Side-chain swaps in a nanobody against CcmK2

The target was the carboxysome shell protein CcmK2 from Synechocystis sp.

Target sequence: SIAVGMIETRGFPAVVEAADSMVKAARVTLVGYEKIGSGRVTVIVRGDVSEVQASVSAGIEAANRVNGGEVLSTHIIARPHENLEYVLPIRYTEEVEQFRTY

Starting nanobody, numbered sequentially along the chain: EVQLVESGGGVVQPGGSLRLSCAASGFAVSTSLLYWYRQAAGIERELIASITPSGYLKYVDSVKGRFTISRDNSENTMYLQMNSLRAEDTGLYYCAALVPLVSPSGPSPGRHYWGQGTLVTVSS

Structure prediction before any mutation:
């Protein structure tokens, strides 16, 4: 449950479709999203590495089907360093803890 | 090493056809999100076609019905068949791939890889 998966898209509709597909396709928890500016948005999921891999694959398919949507980048970190949660928005918050997969 | 090598660009008359190729190495086209972009002088690069690992095709309205993206998994190559070419299609054409990679202990480089570009000129 420690892996991190991210998909960055151009446009909010594409990231919404990606996020929905990611959580439906695999046992992952959507932990948040980040706006970068200029219409770039990143969605962040967490889970076991194999689940995060499946999730990201489904997400890029879904984002690509959106008119005007574009997948800009993805990242998967299998074993993030213990410090990442203190400085980056990738932690399980109280709001999302209820959806956490083990 | 991930590489994309484009070929097939050239000069054609309006109404003509060209087939662009994008030979891939270092990754499988069958598992990657693949794109064609174009860039006319003075304009930002425009996404014009894509194909997903599952085979879903998407085109920008200006090329629908005239351009066809495809891939050949056995040759590890992506293609763009361009028919009914117009002067407005003139530009540099790039292939790109989003290659899904997983890092065992650090940030993965799951990002776009780009070809060098091949020039298409439609002369009136």
């Amino acid at each position: 449950s420690i892996a991190v998966g991210m998909i960055e898209t151009r446009g909010f509709p594409a990231v919404v479709e990606a996020a929905d597909s990611m959580v439906k396709a695999a046992r992952v928890t959507l932990v948040g999203y980040e706006k970068i500016g200029s219409g770039r948005v990143t969605v962040i999921v967490r889970g076991d590495v194999s689940e995060v891999q499946a999730s990201v694959s489904a997400g890029i398919e879904a984002a690509n089907r959106v008119n005007g949507g574009e997948v800009l980048s993805t990242h998967i970190i299998a074993r993030p360093h213990e410090n990442l949660e203190y400085v980056l928005p990738i932690r399980y918050t109280e709001e999302v803890e209820q959806f956490r997969t083990y | 090493e991930v590489q994309l090598v484009e070929s097939g660009g050239g000069v054609v008359q309006p109404g003509g056809s060209l087939r662009l190729s994008c030979a891939a190495s270092g990754f499988a086209v069958s598992t990657s999100l693949l794109y064609w972009y174009r860039q006319a002088a003075g304009i930002e690069r425009e996404l014009i076609a894509s194909i997903t690992p599952s085979g879903y095709l998407k085109y920008v309205d200006s090329v629908k019905g005239r351009f066809t993206i495809s891939r050949d998994n056995s040759e590890n190559t992506m293609y763009l068949q361009m028919n009914s070419l117009r002067a407005e299609d003139t530009g540099l054409y790039y292939c790109a791939a989003l290659v899904p990679l997983v890092s065992p202990s650090g940030p993965s480089p799951g990002r776009h890889y780009w070809g060098q570009g091949t020039l298409v000129t439609v002369s009136s």

None of these binders was made or assayed, so every structure and binding effect here is a prediction.

Variant 1 put proline in place of Val102 and isoleucine in place of Ser108, both in the binder's CDR3 loop. Val102 had rested against target Gln53 and Ile76, and the Ser108 backbone had hydrogen-bonded to target His75. Predicted affinity fell. The complex could not be modelled reliably, so no new contacts could explain the drop.

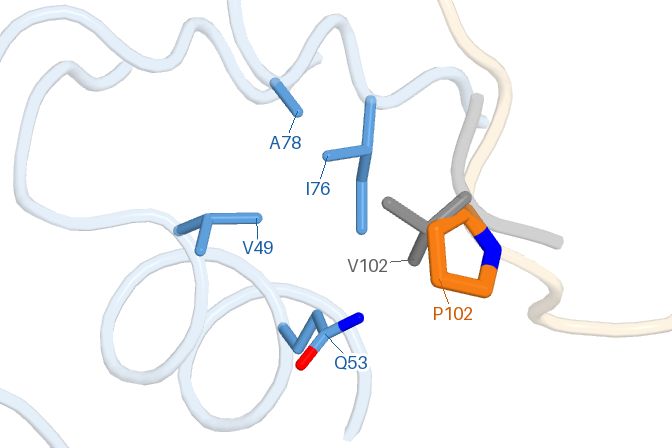
Proline in place of Val102 beside target Val49, Gln53, Ile76 and Ala78, with the old side chain gray, the new one orange and the target's residues blue. The close-ups each come from a single predicted structure, whose polar contacts are dashed; the text counts only contacts that most of the models share.

Variant 2 had phenylalanine in place of Ser50 in CDR2 and isoleucine in place of His112 in CDR3. Ser50 had hydrogen-bonded to target Asn64, while His112 had lain against target Leu72 and bonded to its backbone. Computed binding went down. The pose was uncertain, though neither new side chain could have replaced those hydrogen bonds.

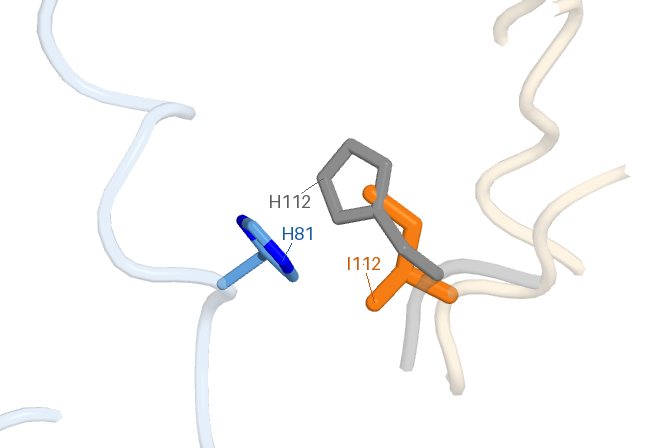
Isoleucine in place of His112, with target His81 drawn and the old binder laid onto the new pose.

Variant 3 carried histidine in place of Ser54 in CDR2 and tyrosine in place of Arg111 in CDR3. Ser54 had hydrogen-bonded to target Glu61 through both backbone and hydroxyl, and Arg111 had only grazed target Thr74. The pair was expected to hurt. No dependable structure emerged, and neither swap could be singled out.

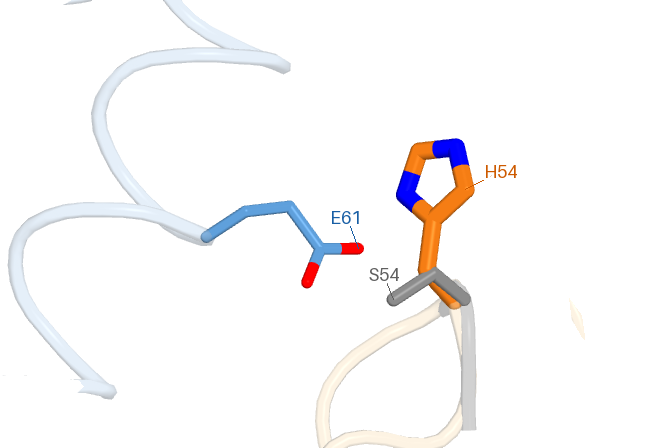
Histidine in place of Ser54, shown with target Glu61.

Variant 4 combined histidine in place of Ser54 with aspartate in place of Tyr56. These CDR2 residues had met the target's helix, the serine bonding to Glu61 and the tyrosine leaning on Arg65. It was less likely to bind, by the model, and its placement was unclear. Both His54 variants had lost ground, hinting that target Glu61 suited a small hydroxyl partner, although that swap was never tried alone.

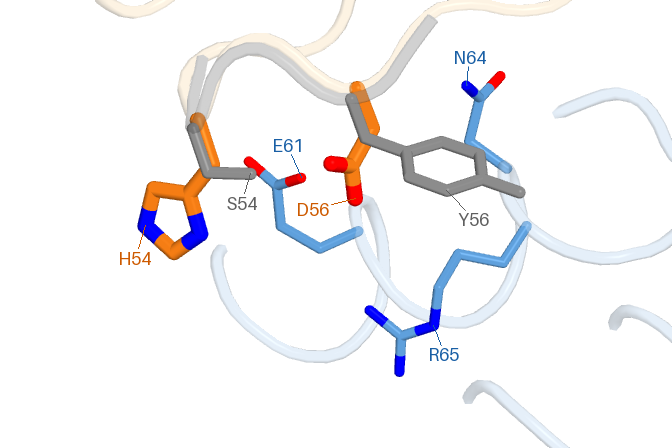
Histidine in place of Ser54 and aspartate in place of Tyr56, with target Glu61, Asn64 and Arg65.

Variant 5 put aspartate in place of Pro104 and glycine in place of Ser108 in CDR3. Pro104 had brushed target Ala78 and Arg79, and Ser108 had made its backbone bond to target His75. Predicted affinity stayed about level. There was no trustworthy pose to interpret, and the starting design remained the incumbent.

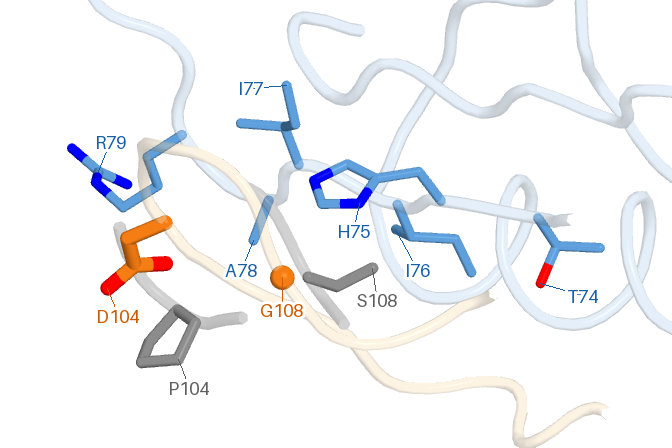
Aspartate in place of Pro104 and glycine in place of Ser108, with target Thr74 through Arg79.

Variant 6 had isoleucine in place of Ser108 and leucine in place of His112, the CDR3 residues that had hydrogen-bonded to target His75 and Leu72, respectively. Computed binding went up sharply, and this became the incumbent. Ile108 only skimmed target His75, Leu112 lightly met target Val71 and Leu72, and binder Leu33 gained contact with target Ile60. Leucine may have suited its nonpolar neighbours, but such light contacts hardly explained so large a gain, and the credit could not be divided between the swaps.

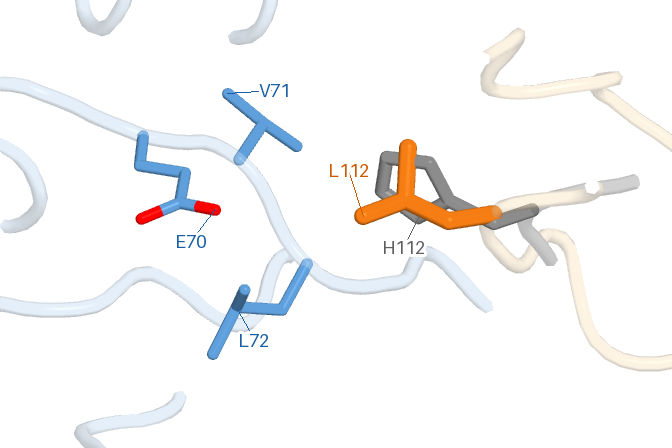
Leucine in place of His112, with target Glu70, Val71 and Leu72.

Variant 7 introduced glutamine in place of Pro100, a CDR3 residue with no lasting contact with the target. Predicted affinity rose, and the swap was kept. Gln100 lightly touched target Val56 and Thr74, while binder Ile108 gained a backbone-to-backbone hydrogen bond with target Ile76. Removing the rigid proline ring may have let the loop settle along the target's strand.

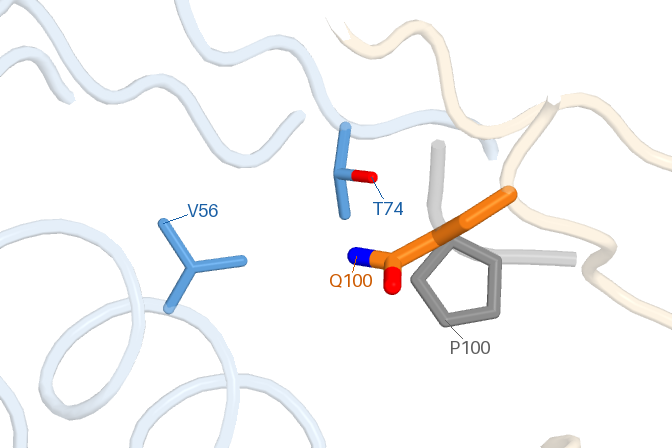
Glutamine in place of Pro100, with target Val56 and Thr74.

Variant 8 put arginine in place of Pro53 in CDR2 and tyrosine in place of Leu112 in CDR3. Pro53 had just reached target Glu61, and Leu112 had by now settled against target Leu72. The swaps were expected to hurt badly. No reliable pose was found, so an altered CDR2 shape or crowding by the larger side chains remained guesses.

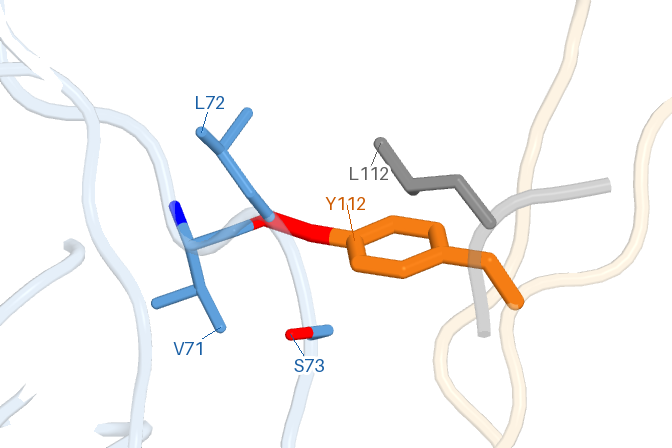
Tyrosine in place of Leu112, with target Val71, Leu72 and Ser73.

Variant 9 carried phenylalanine in place of Leu33 in CDR1 and histidine in place of Leu112. Leu33 had nestled among target Ile60, Asn64 and Val71, with Leu112 against target Leu72. Computed binding went down steeply, and the model settled on no clear arrangement. The phenyl ring may have been too bulky between helix and strand, or restoring histidine may have undone part of the earlier gain.

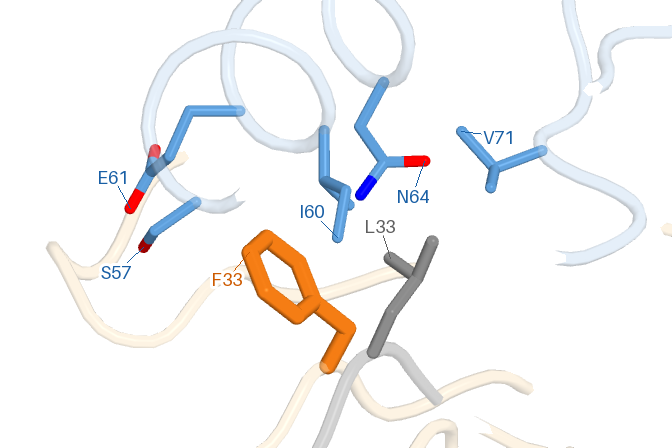
Phenylalanine in place of Leu33, with target Ser57, Ile60, Glu61, Asn64 and Val71.

Variant 10 had valine in place of Ile108, whose backbone had paired with that of target Ile76. Predicted affinity probably fell. Val108 held no steady contact and binder Leu98 lost target Ile60, although binder Pro107 moved onto target Gln53 and Ile76. Since shortening the side chain removed a backbone bond, isoleucine may have served mainly to position the loop.

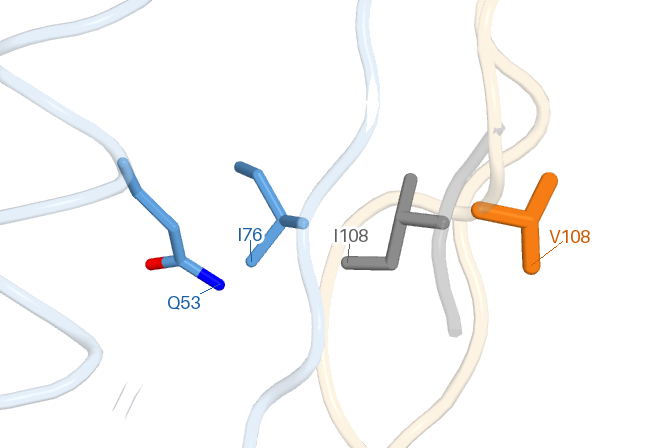
Valine in place of Ile108, with target Gln53 and Ile76.

Variant 11 put methionine in place of Leu98 and threonine in place of Gly110, both in CDR3. Leu98 had sat against target Ile60, Val71 and Ser73, and Gly110 had paired backbones with target Thr74. The result was far less likely to bind, by the model. Met98 lay along target Val71 through Thr74, and Thr110 kept the backbone bond. Binder Pro53 and Gln100 gained packing, but Leu33 lost target Ile60, Tyr37 stopped pressing on target Glu70, and Ile108 lost its bond to target Ile76. The longer or bulkier side chains seemed to have shifted the wider interface.

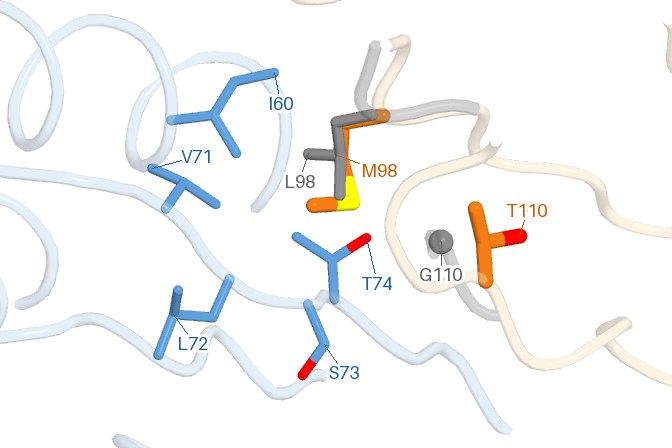
Methionine in place of Leu98 and threonine in place of Gly110, with target Ile60 and Val71 through Thr74.

Variant 12 carried glutamate in place of Pro107 and proline in place of Leu112 in CDR3. Pro107 had grazed target His75 and Ile76, and Leu112 had leaned on target Leu72. Computed binding was essentially unchanged, and the incumbent stayed. Glu107 lay against target His75 and Ile77, and binder Ile108 reached target Gln53. However, Pro112 scarcely met target Leu72, and binder Leu33 and Leu98 lost target Asn64 and Ile60, respectively. Gains and losses may have cancelled.

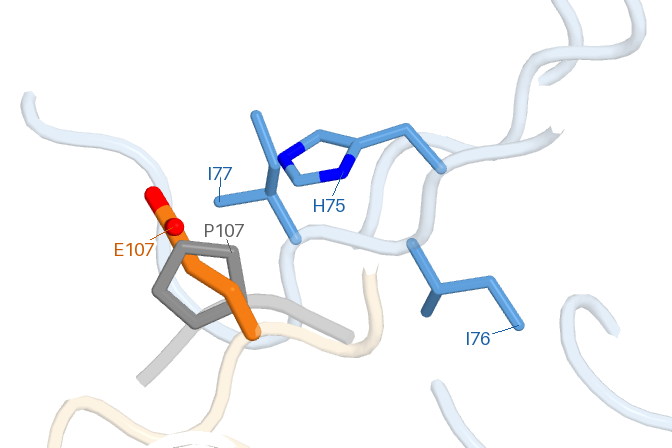
Glutamate in place of Pro107, with target His75, Ile76 and Ile77.

Variant 13 had threonine in place of Pro109 and tyrosine in place of Leu112. In CDR3, Pro109 had brushed target Thr74 and His75, and Leu112 had rested on target Leu72. Predicted affinity fell a long way. Thr109 hydrogen-bonded to target His75, while Tyr112 touched target Leu72 and bonded to the backbone of target Val71. Binder Pro107 and Ile108 gained packing, but Leu98 came away from target Ile60 and Ser73. The new hydrogen bonds apparently did not make up for a poorer fit nearby.

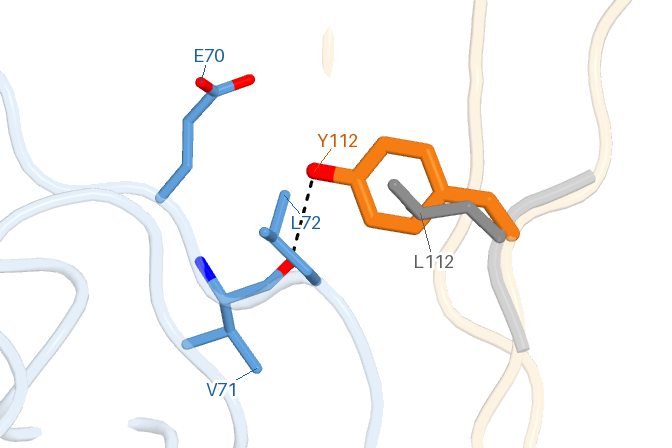
Tyrosine in place of Leu112, with target Glu70, Val71 and Leu72.

Variant 14 put tyrosine in place of Ser105, a CDR3 residue without a stable target contact, and histidine in place of Leu112, the partner of target Leu72. It was much less likely to bind, by the model, and gave no credible pose. Both returns to His112 had now accompanied large losses, suggesting a preference for leucine, though each came with another swap.

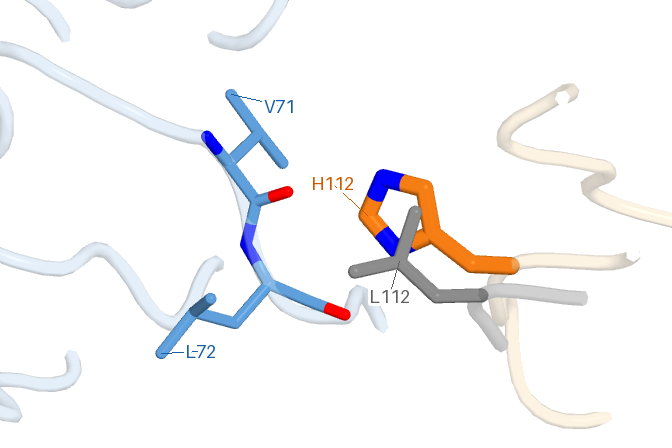
Histidine in place of Leu112, with target Val71 and Leu72.

Variant 15 introduced glutamate in place of Gln100, which had been in slight contact with target Val56 and Thr74. The swap was expected neither to help nor to hurt, and was not kept. Glu100 still grazed target Thr74. This tolerance of a charge fitted the idea that the earlier gain here came from removing proline.

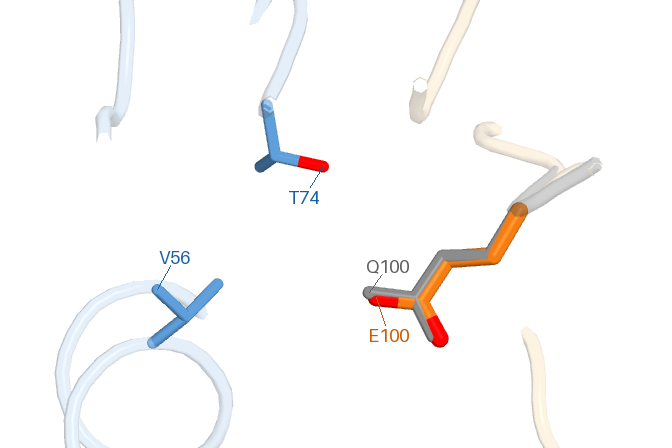
Glutamate in place of Gln100, with target Val56 and Thr74.

Variant 16 had only threonine in place of Pro109, the residue that had skimmed target Thr74 and His75. Computed binding went up, making this the incumbent. Thr109 both hydrogen-bonded to target His75 and rested against it, so a small hydroxyl-bearing side chain probably suited that polar ring. Variant 13 differed from this one only by Tyr112, which tied its large loss to the tyrosine.

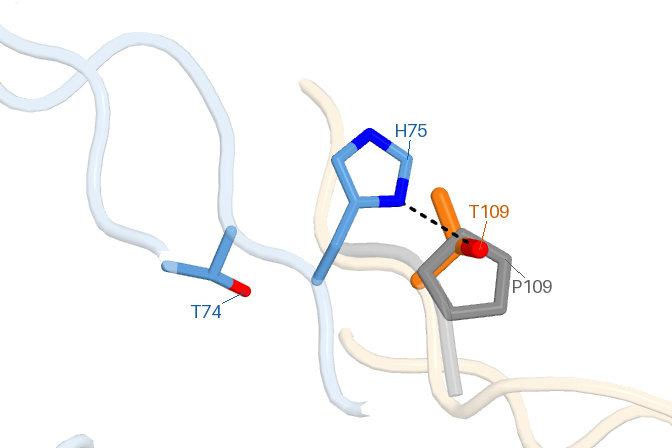
Threonine in place of Pro109, with target Thr74 and His75.

Variant 17 put histidine in place of Lys58 in CDR2. The lysine had lain along target Asn64 and hydrogen-bonded to the backbones of target Asn64, Val66 and Gly69. Predicted affinity fell. His58 rested on target Arg65 and Asn67 without those bonds. Target Asn64 traded binder Ser50 and Thr52 for Tyr35, and binder Arg45 came near the like-charged target Arg10. Histidine probably lacked the reach and charge to engage the carbonyls at the helix's end.

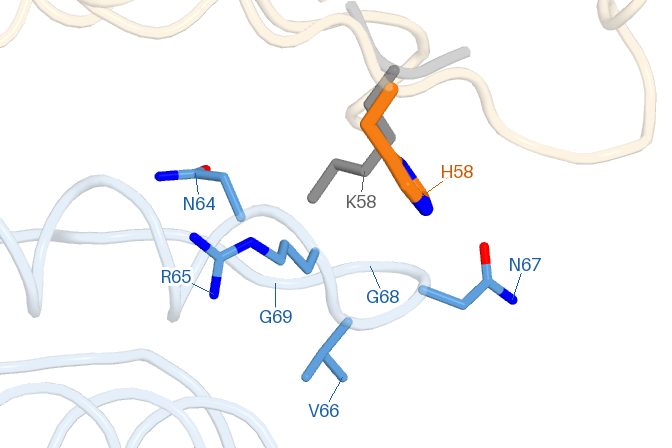
Histidine in place of Lys58, with target Asn64 through Gly69.

The best design overall was variant 16, with predicted affinity far above that of the start. It carried glutamine in place of Pro100, isoleucine in place of Ser108, threonine in place of Pro109 and leucine in place of His112, and its interface was modelled with confidence.

Final nanobody: EVQLVESGGGVVQPGGSLRLSCAASGFAVSTSLLYWYRQAAGIERELIASITPSGYLKYVDSVKGRFTISRDNSENTMYLQMNSLRAEDTGLYYCAALVQLVSPSGPITGRLYWGQGTLVTVSS

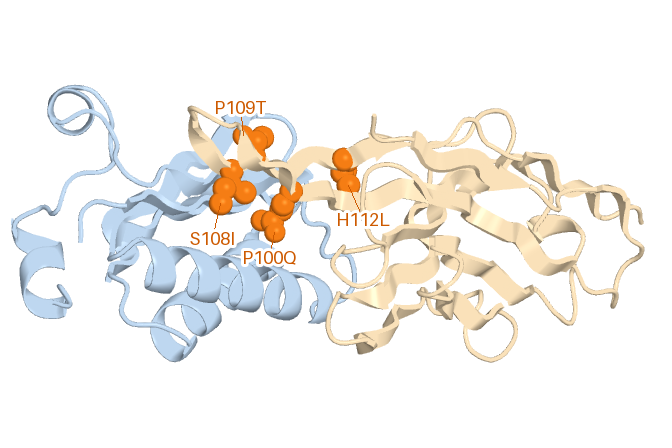
The whole final complex, with the target pale blue, the binder pale orange and the side chains that differ from the start as orange spheres.

The predictions favored a binder whose CDR3 ran along the target's strand from Leu72 to Ile77. Binder Ile108 and Gly110 paired backbones with target Ile76 and Thr74, and Thr109 offered a small polar side chain to target His75. Position 100 did better with a flexible polar residue than with proline, and its glutamine finally hydrogen-bonded to target Thr74. Medium-sized aliphatic side chains suited the nonpolar patches, with binder Leu112 on target Leu72 and binder Leu33 and Leu98 on target Ile60.

Along the target's helix and the loop after it, the predictions favored keeping the starting contacts. Small hydroxyl residues at binder positions 50, 52 and 54 served target Glu61 and Asn64, Tyr56 covered target Arg65, and the long, charged Lys58 reached the target's backbone. Binder Tyr35 held target Val71, and framework Tyr37 and Leu47 met target Glu70, though these were never varied.

The clearest things to avoid were tyrosine at binder position 112 and histidine at 58, and probably valine at 108. Histidine at 54 or 112 and larger or longer residues at 33, 50, 98 or 110 were suspect only from paired swaps. An added hydrogen bond did not raise predicted affinity when it came at the cost of the surrounding fit.